The target is a bacterial DUF35 domain-containing protein, or possibly one domain of it: MGFEKFGRRSFMAATKVAPFVDFLAEGKIKGTVCKECGAKSFPPRADCVACFSKDVDWFDMPTQGTLVTFSTLQYAPFGFEADTPYTLGLVDFGQDGLKLFARFAADVNVDGLKVGMPVSVRTLEYDDGQLSYEIVAA

The starting design is an 86-residue minibinder: GYYMKTVKTDDEIIVSLYDEDGEILLALKFADPKYSKKEAKRLLKEMIKVMEFHFGPNGTIITVTKKNKKGEEVTRTYDLLAEIED

The predicted pose of the binder on its target:
């Protein structure tokens, strides 16, 4: 299984980090960690951003963090107009410099969102079996 | 076309992307004074890239349909990622 099962519109995705989507199907959100220098990355990468080693391993992302910023968009890409409005947010996990951008769950009350509030991240399966991840209230 | 504007105060920084009519397409607000205008702009770019992750190919290209003064629908397309490149 590769990135063709990720998101609402498939990629052609046969990459070294394609196991990311298999982990989503298992309910796991994973990043990559460099086995040479210990640098962690999210989204997952096939190589280290710090030392450029190709010797990376998988690690479980934290699921609890704080909302750094967010934006509610009234406009969507072609074919996704029914998804508007939708909210994108940035989560800071407070460790290893790890951050994550994602959409908020559709049922989150956007009027209650505040910068600095606690939030969680979880895996998401759409009705058509496509896989992703999303931000929810803590 | 559309444009970016960054406003920094003592308490916050706001980076916004506007259409040519002055309506907001996308905005980020940071209440942490450690963020610079440059970092806020970079994070806006990163957020737009997330749209490609979640919407797939061309996921950073949005379509905006509005009525003009005559009540006619006008449709415009914006490549959000291309427009915030430096």

The site centres on a target strand running from Val68 to Leu73, the loop after it, and neighbouring hydrophobic residues such as Tyr86, Leu88 and Phe101. The binder meets it with strands 3 and 4 and helix 1.

All structures and binding effects here are predictions from computer-generated interfaces, not measurements. Each round changes the parent sequence, meaning the best binder so far.

## Round 1: Positions 51 and 63

What do Met51→His in helix 1 and Thr63→Arg in strand 4 do together?

Prediction: Computed binding goes down. His51 hydrogen-bonds to target Tyr86 but gives up methionine's contact with target Leu73. Arg63 reaches target Phe78 but loses a backbone hydrogen bond to target Ala76. Either trade could be responsible.

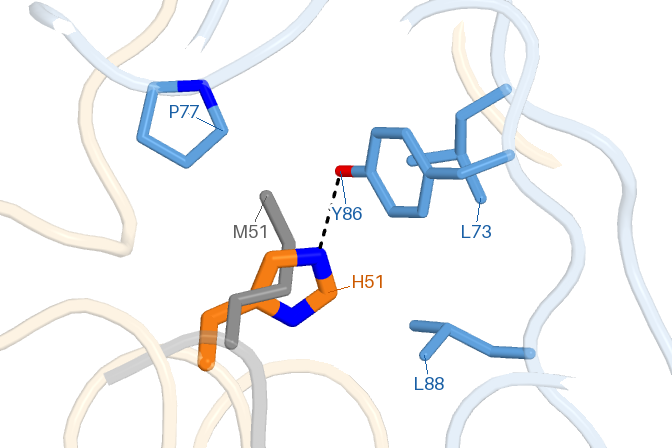
Met51→His near target Leu73, Tyr86 and Leu88, with the old side chain gray, the new one orange and target residues blue. Throughout, dashed lines are the polar contacts of just the one model drawn; the discussion ignores those that don't recur across predictions.

## Round 2: Position 53

How does Phe53→Leu in helix 1 fare?

Prediction: Predicted binding is essentially unchanged. Leucine keeps target Phe6 and lets go of target Pro43, so the aromatic ring seems dispensable.

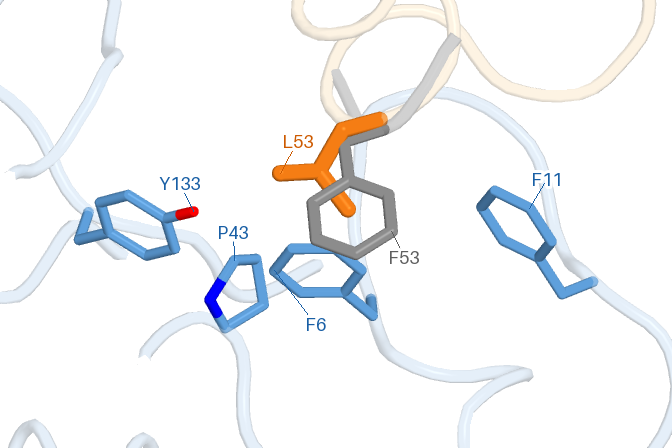
Phe53→Leu near target Phe6 and Pro43.

## Round 3: Positions 25 to 27

What if strand 3 takes Leu25→Val, Leu26→Ile and Ala27→Thr?

Prediction: The modelled interface holds steady. Val25 and Ile26 still meet target Tyr75 and Leu73, and Thr27 keeps the backbone hydrogen bond to target Ser71. Such beta-branched residues generally suit strands.

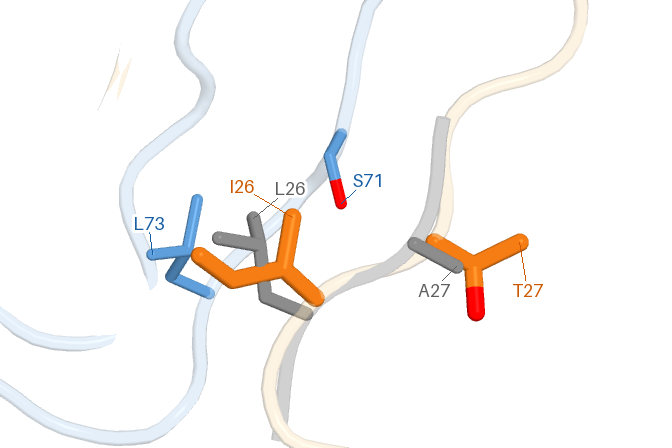
Leu26→Ile and Ala27→Thr beside target Ser71 and Leu73.

## Round 4: Positions 29 and 62

What follows from Lys29→Asn in strand 3 with Ile62→Val in strand 4?

Prediction: Predicted affinity stays about level. The hydrogen bond from position 29 to target Thr69 uses the backbone and survives. Val62 keeps target Tyr75 and Ala76 and adds Pro77.

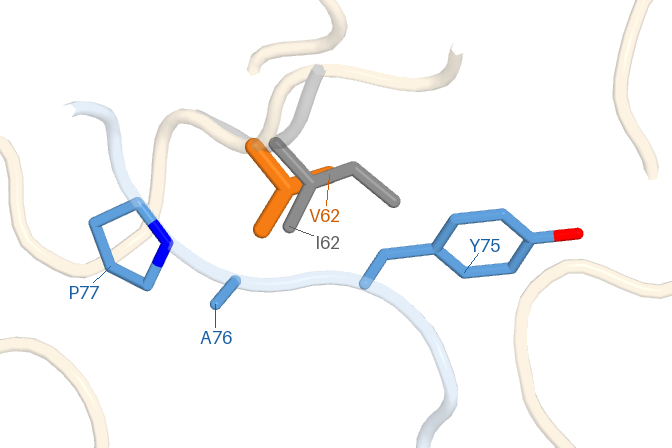
Ile62→Val beside target Tyr75, Ala76 and Pro77.

## Round 5: Positions 54 and 63

What happens when His54→Leu in helix 1 accompanies Thr63→Arg?

Prediction: This is a better predicted binder, and it becomes the parent sequence. Leu54 meets target Ala102 and Tyr133 as histidine did, but with no polar atoms to bury. Arg63 lies against target Phe78 and forms a salt bridge with target Glu81, absent in round 1. Either change may contribute.

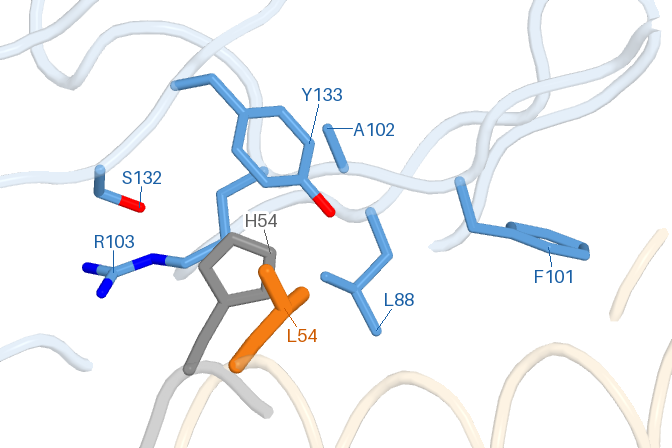
His54→Leu near target Ala102 and Tyr133.

## Round 6: Positions 28 and 81

What is the effect of Leu28→Glu in strand 3 with Leu81→Lys in a loop?

Prediction: Computed binding goes down sharply. Glu28 still touches target Thr69, but puts a charge where leucine sat, which may be costly away from water. Position 81 has no lasting target contact either way, though it could affect the binder's fold.

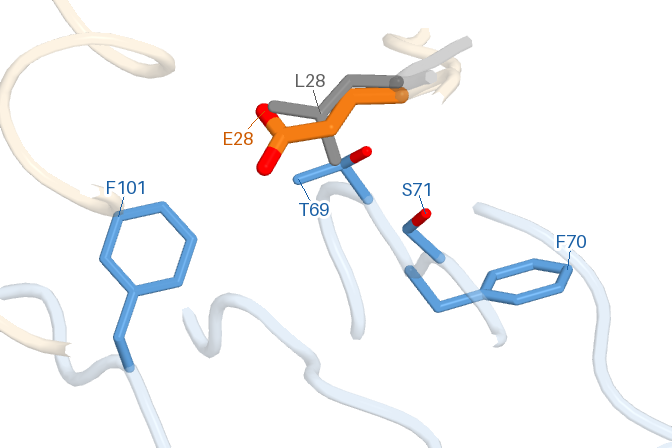
Leu28→Glu near target Thr69, Phe70 and Ser71.

## Round 7: Position 28

And Leu28→Gln alone?

Prediction: Predicted affinity decreases. Glutamine loses target Thr69 and only grazes target residues 70 to 72, while binder Phe30 separates from target Val68. Even an uncharged polar group seems a poor substitute for leucine.

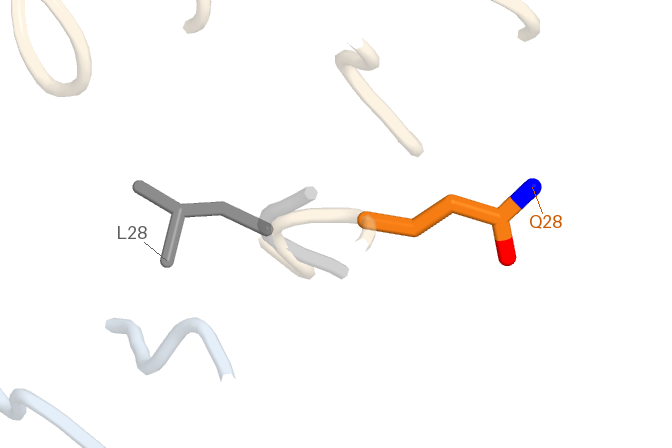
Leu28→Gln, with the old binder overlaid on the new pose and no target residue near enough to draw.

## Round 8: Positions 25, 43 and 55

How does the binder respond to Leu25→Phe in strand 3, plus Leu43→His and Phe55→Thr in helix 1?

Prediction: Predicted binding is greatly reduced, and no reliable pose emerges. In the parent, Leu25 meets target Tyr75, Leu43 meets target Leu90, and Phe55 nestles among target Pro77, Phe80, Tyr86 and Arg103. Threonine probably cannot fill that space, but no change is isolated.

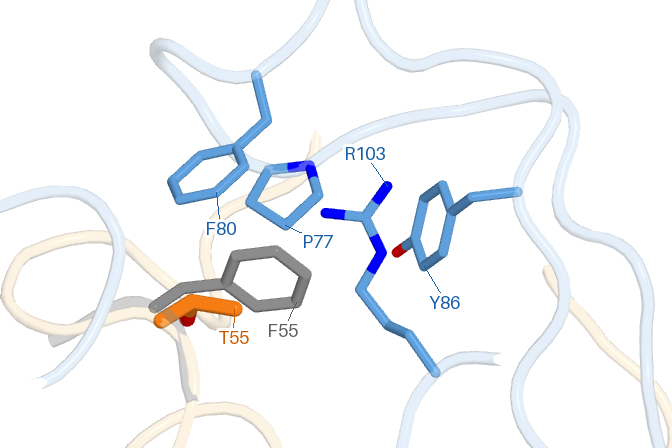
Phe55→Thr with target Pro77, Phe80, Tyr86 and Arg103.

## Round 9: Positions 28, 35 and 43

What comes of Leu28→Arg, Leu43→Glu and, in the loop after strand 3, Tyr35→Arg?

Prediction: The modelled interface deteriorates severely, leaving the binder's placement uncertain. Charges replace the side chains that covered target Thr69, Leu90 and Val68, plausibly a poor match for this largely nonpolar surface.

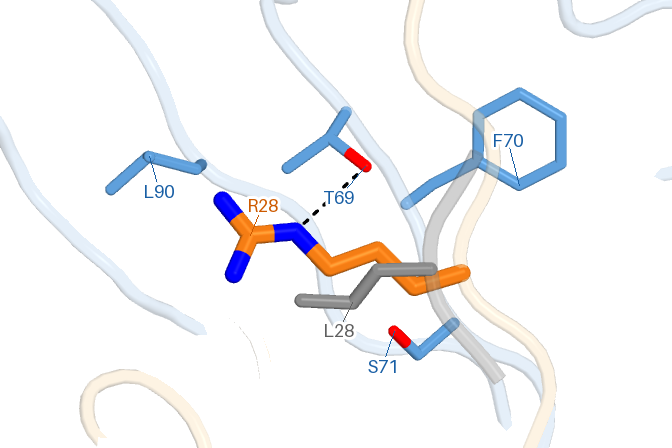
Leu28→Arg with target Thr69, Phe70, Ser71 and Leu90.

## Round 10: Positions 26, 51 and 55

What about Leu26→His, Met51→Gly and Phe55→Tyr?

Prediction: This is a far poorer predicted binder, without a trustworthy pose. Histidine brings polarity toward target Leu73, glycine removes the side chain touching target Leu88 and may loosen the helix, and tyrosine adds a hydroxyl near target Phe80. Their effects cannot be separated.

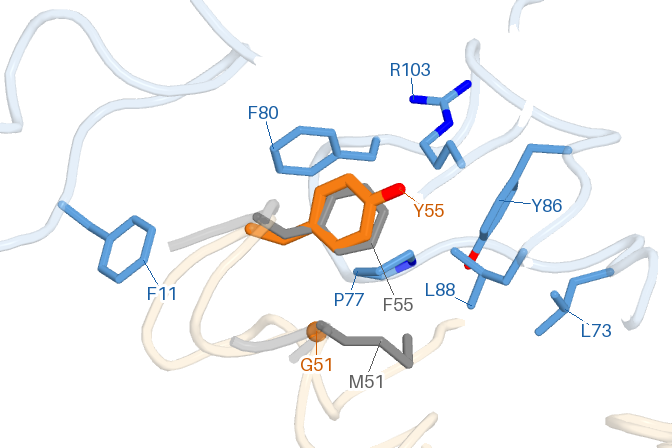
Phe55→Tyr and Met51→Gly with target Pro77, Phe80, Tyr86 and Leu88.

## Round 11: Position 35

What does Tyr35→Ser do in the binder's loop?

Prediction: Computed binding goes down. Tyrosine rests against target Val68, whereas serine, apparently too short, makes no persistent contact.

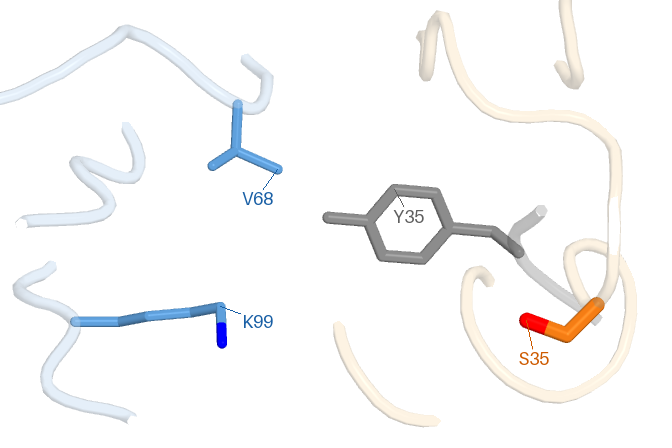
Tyr35→Ser near target Val68 and Lys99.

## Round 12: Positions 29, 46 and 81

How do Lys29→Arg, Leu81→Pro and the helix 1 change Glu46→Ser combine?

Prediction: Predicted binding is reduced. Arg29 keeps the backbone bond to target Thr69, Ser46 brushes target Phe101 as glutamate did, and Pro81 has no stable target contact. These sites explain little, though binder Leu25 and Met51 lose target Tyr75 and Leu88, respectively.

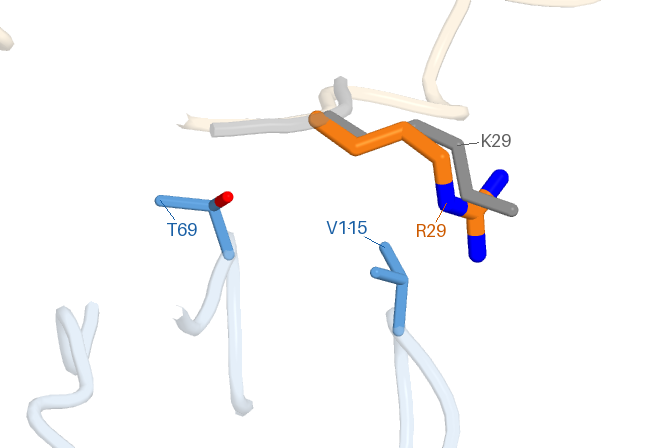
Lys29→Arg near target Thr69 and Val115.

## Round 13: Positions 26 and 50

What results from Leu26→Tyr with Val50→Lys in helix 1?

Prediction: Predicted affinity decreases. Tyr26 extends beyond target Leu73 to Ser71 and Leu88, while Lys50 keeps target Phe101 but loses Pro43. The added bulk or the charge beside a hydrophobic patch may outweigh the new contacts.

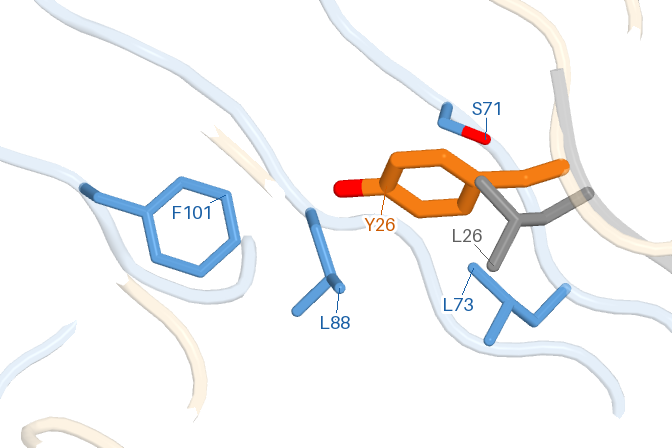
Leu26→Tyr near target Ser71, Leu73 and Leu88.

## Round 14: Position 64

How does Val64→Ala in strand 4 turn out?

Prediction: Computed binding is about the same. Alanine still reaches target Tyr75, suggesting that a small side chain suffices.

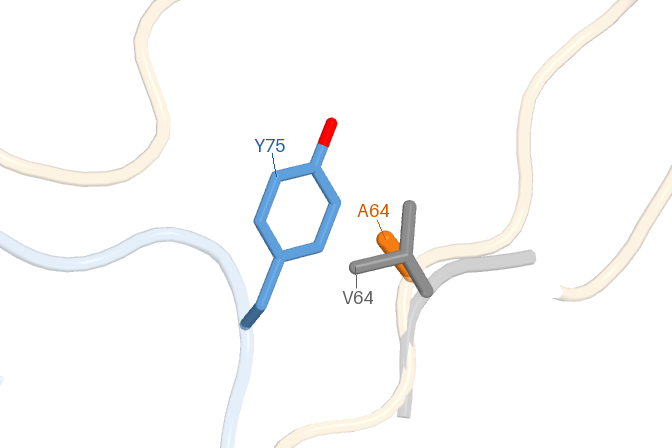
Val64→Ala beside target Tyr75.

## Round 15: Position 35

What if the loop gets a larger ring, with Tyr35→Trp?

Prediction: The modelled interface deteriorates. Tryptophan only skims target Val68 and Lys99. Taken with the serine result, this suggests that tyrosine's particular fit matters more than size.

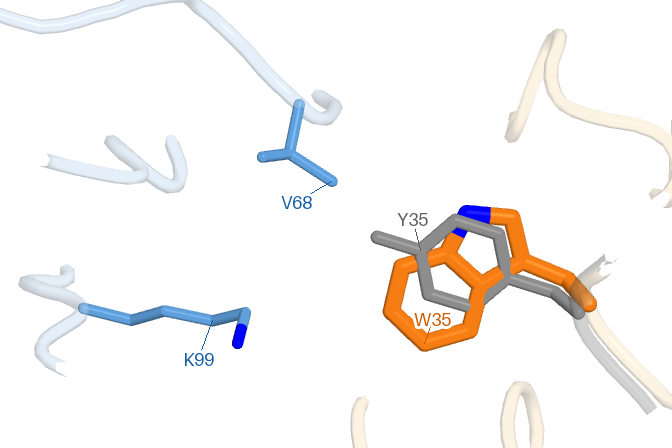
Tyr35→Trp near target Val68 and Lys99.

## Round 16: Position 30

What does one added hydroxyl do, with Phe30→Tyr in strand 3?

Prediction: The result is a poorer predicted binder. The ring keeps target Thr69 but loses Val68, perhaps shifting to accommodate the polar group.

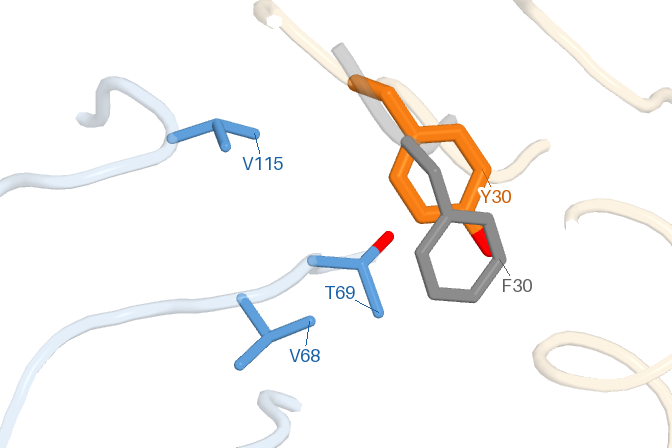
Phe30→Tyr near target Val68, Thr69 and Val115.

## Round 17: Position 62

How does Ile62→Val behave by itself?

Prediction: Predicted affinity increases, making this the parent sequence. Both side chains touch target Tyr75, Ala76 and Pro77, so the cause is unclear. Binder Leu25 trades packing against target Tyr75 for a backbone hydrogen bond to it. Round 4 showed no gain, but had a different parent and an accompanying change.

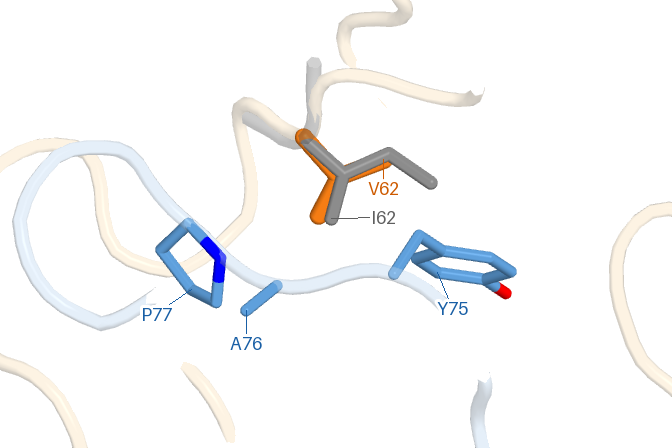
Ile62→Val beside target Tyr75, Ala76 and Pro77.

## Round 18: Positions 26, 53 and 61

What happens with three smaller side chains: Leu26→Ala, Phe53→Ser and, in strand 4, Ile61→Ala?

Prediction: Predicted binding is roughly unchanged. Positions 26 and 61 touch the target only lightly, before and after. Ser53 abandons target Phe3, Phe6, Phe20, Pro43 and Tyr133, again suggesting that phenylalanine's contacts are expendable.

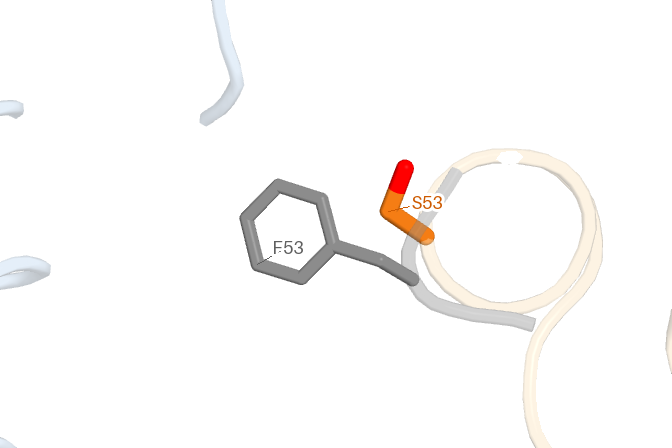
Phe53→Ser, with the old binder overlaid on the new pose and no target residue near enough to draw.

## Round 19: Positions 26, 51 and 53

What do Leu26→Met, Met51→His and Phe53→Leu do together?

Prediction: Predicted binding is improved, and all three are kept. Flexible Met26 settles against target Leu73, which leucine only brushed in the parent. His51 leaves target Leu88 to rest against and hydrogen-bond with target Tyr86, while Leu53 just grazes target Tyr133. His51 also appeared in the unfavourable round 1, so its value may depend on its neighbours, and no single change can take the credit.

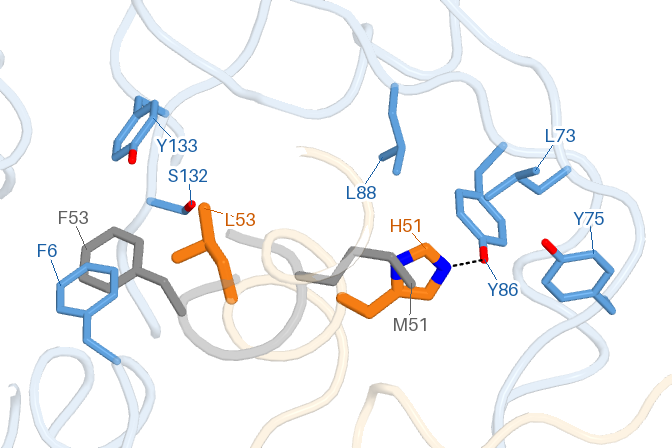
Phe53→Leu and Met51→His near target Tyr86, Leu88 and Tyr133.

## What the target wants

The best design overall comes from round 19 and is a far better predicted binder than the start: GYYMKTVKTDDEIIVSLYDEDGEILMALKFADPKYSKKEAKRLLKEMIKVHELLFGPNGTIVRVTKKNKKGEEVTRTYDLLAEIED

It carries Leu26→Met, Met51→His, Phe53→Leu, His54→Leu, Ile62→Val and Thr63→Arg.

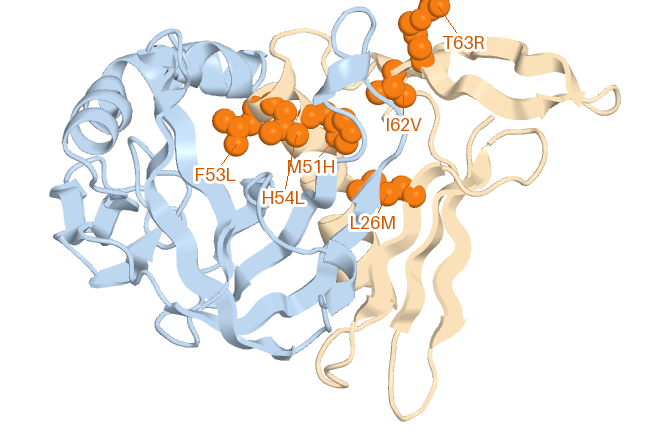
The final complex, with the target pale blue, the binder pale orange and side chains that differ from the start as orange spheres.

The predictions favor a hydrophobic interface held in register by backbone hydrogen bonds, from binder positions 25, 27, 29 and 63 to target Tyr75, Ser71, Thr69 and Ala76. Around target Val68 and Thr69, they prefer binder Leu28, Phe30 and Tyr35, where every single substitution tried lowers computed binding. Against target residues 75 to 77, they favor valine over isoleucine at binder position 62.

On helix 1, the preferred design covers target Leu88, Leu90 and Phe101 with nonpolar Leu43, Met47 and Val50, and surrounds target Tyr86 with Leu54, Phe55 and hydrogen-bonding His51. Binder Met26 meets target Leu73, and Arg63 lies against target Phe78. Support for these side chains comes from contacts and combined changes, so it is less direct.

Binder positions 53, 61 and 64 appear to tolerate small residues. The predictions argue against polar groups at 28 and 30, against shrinking or enlarging Tyr35 and, more tentatively, against polar or charged replacements at 43, 50 and 55.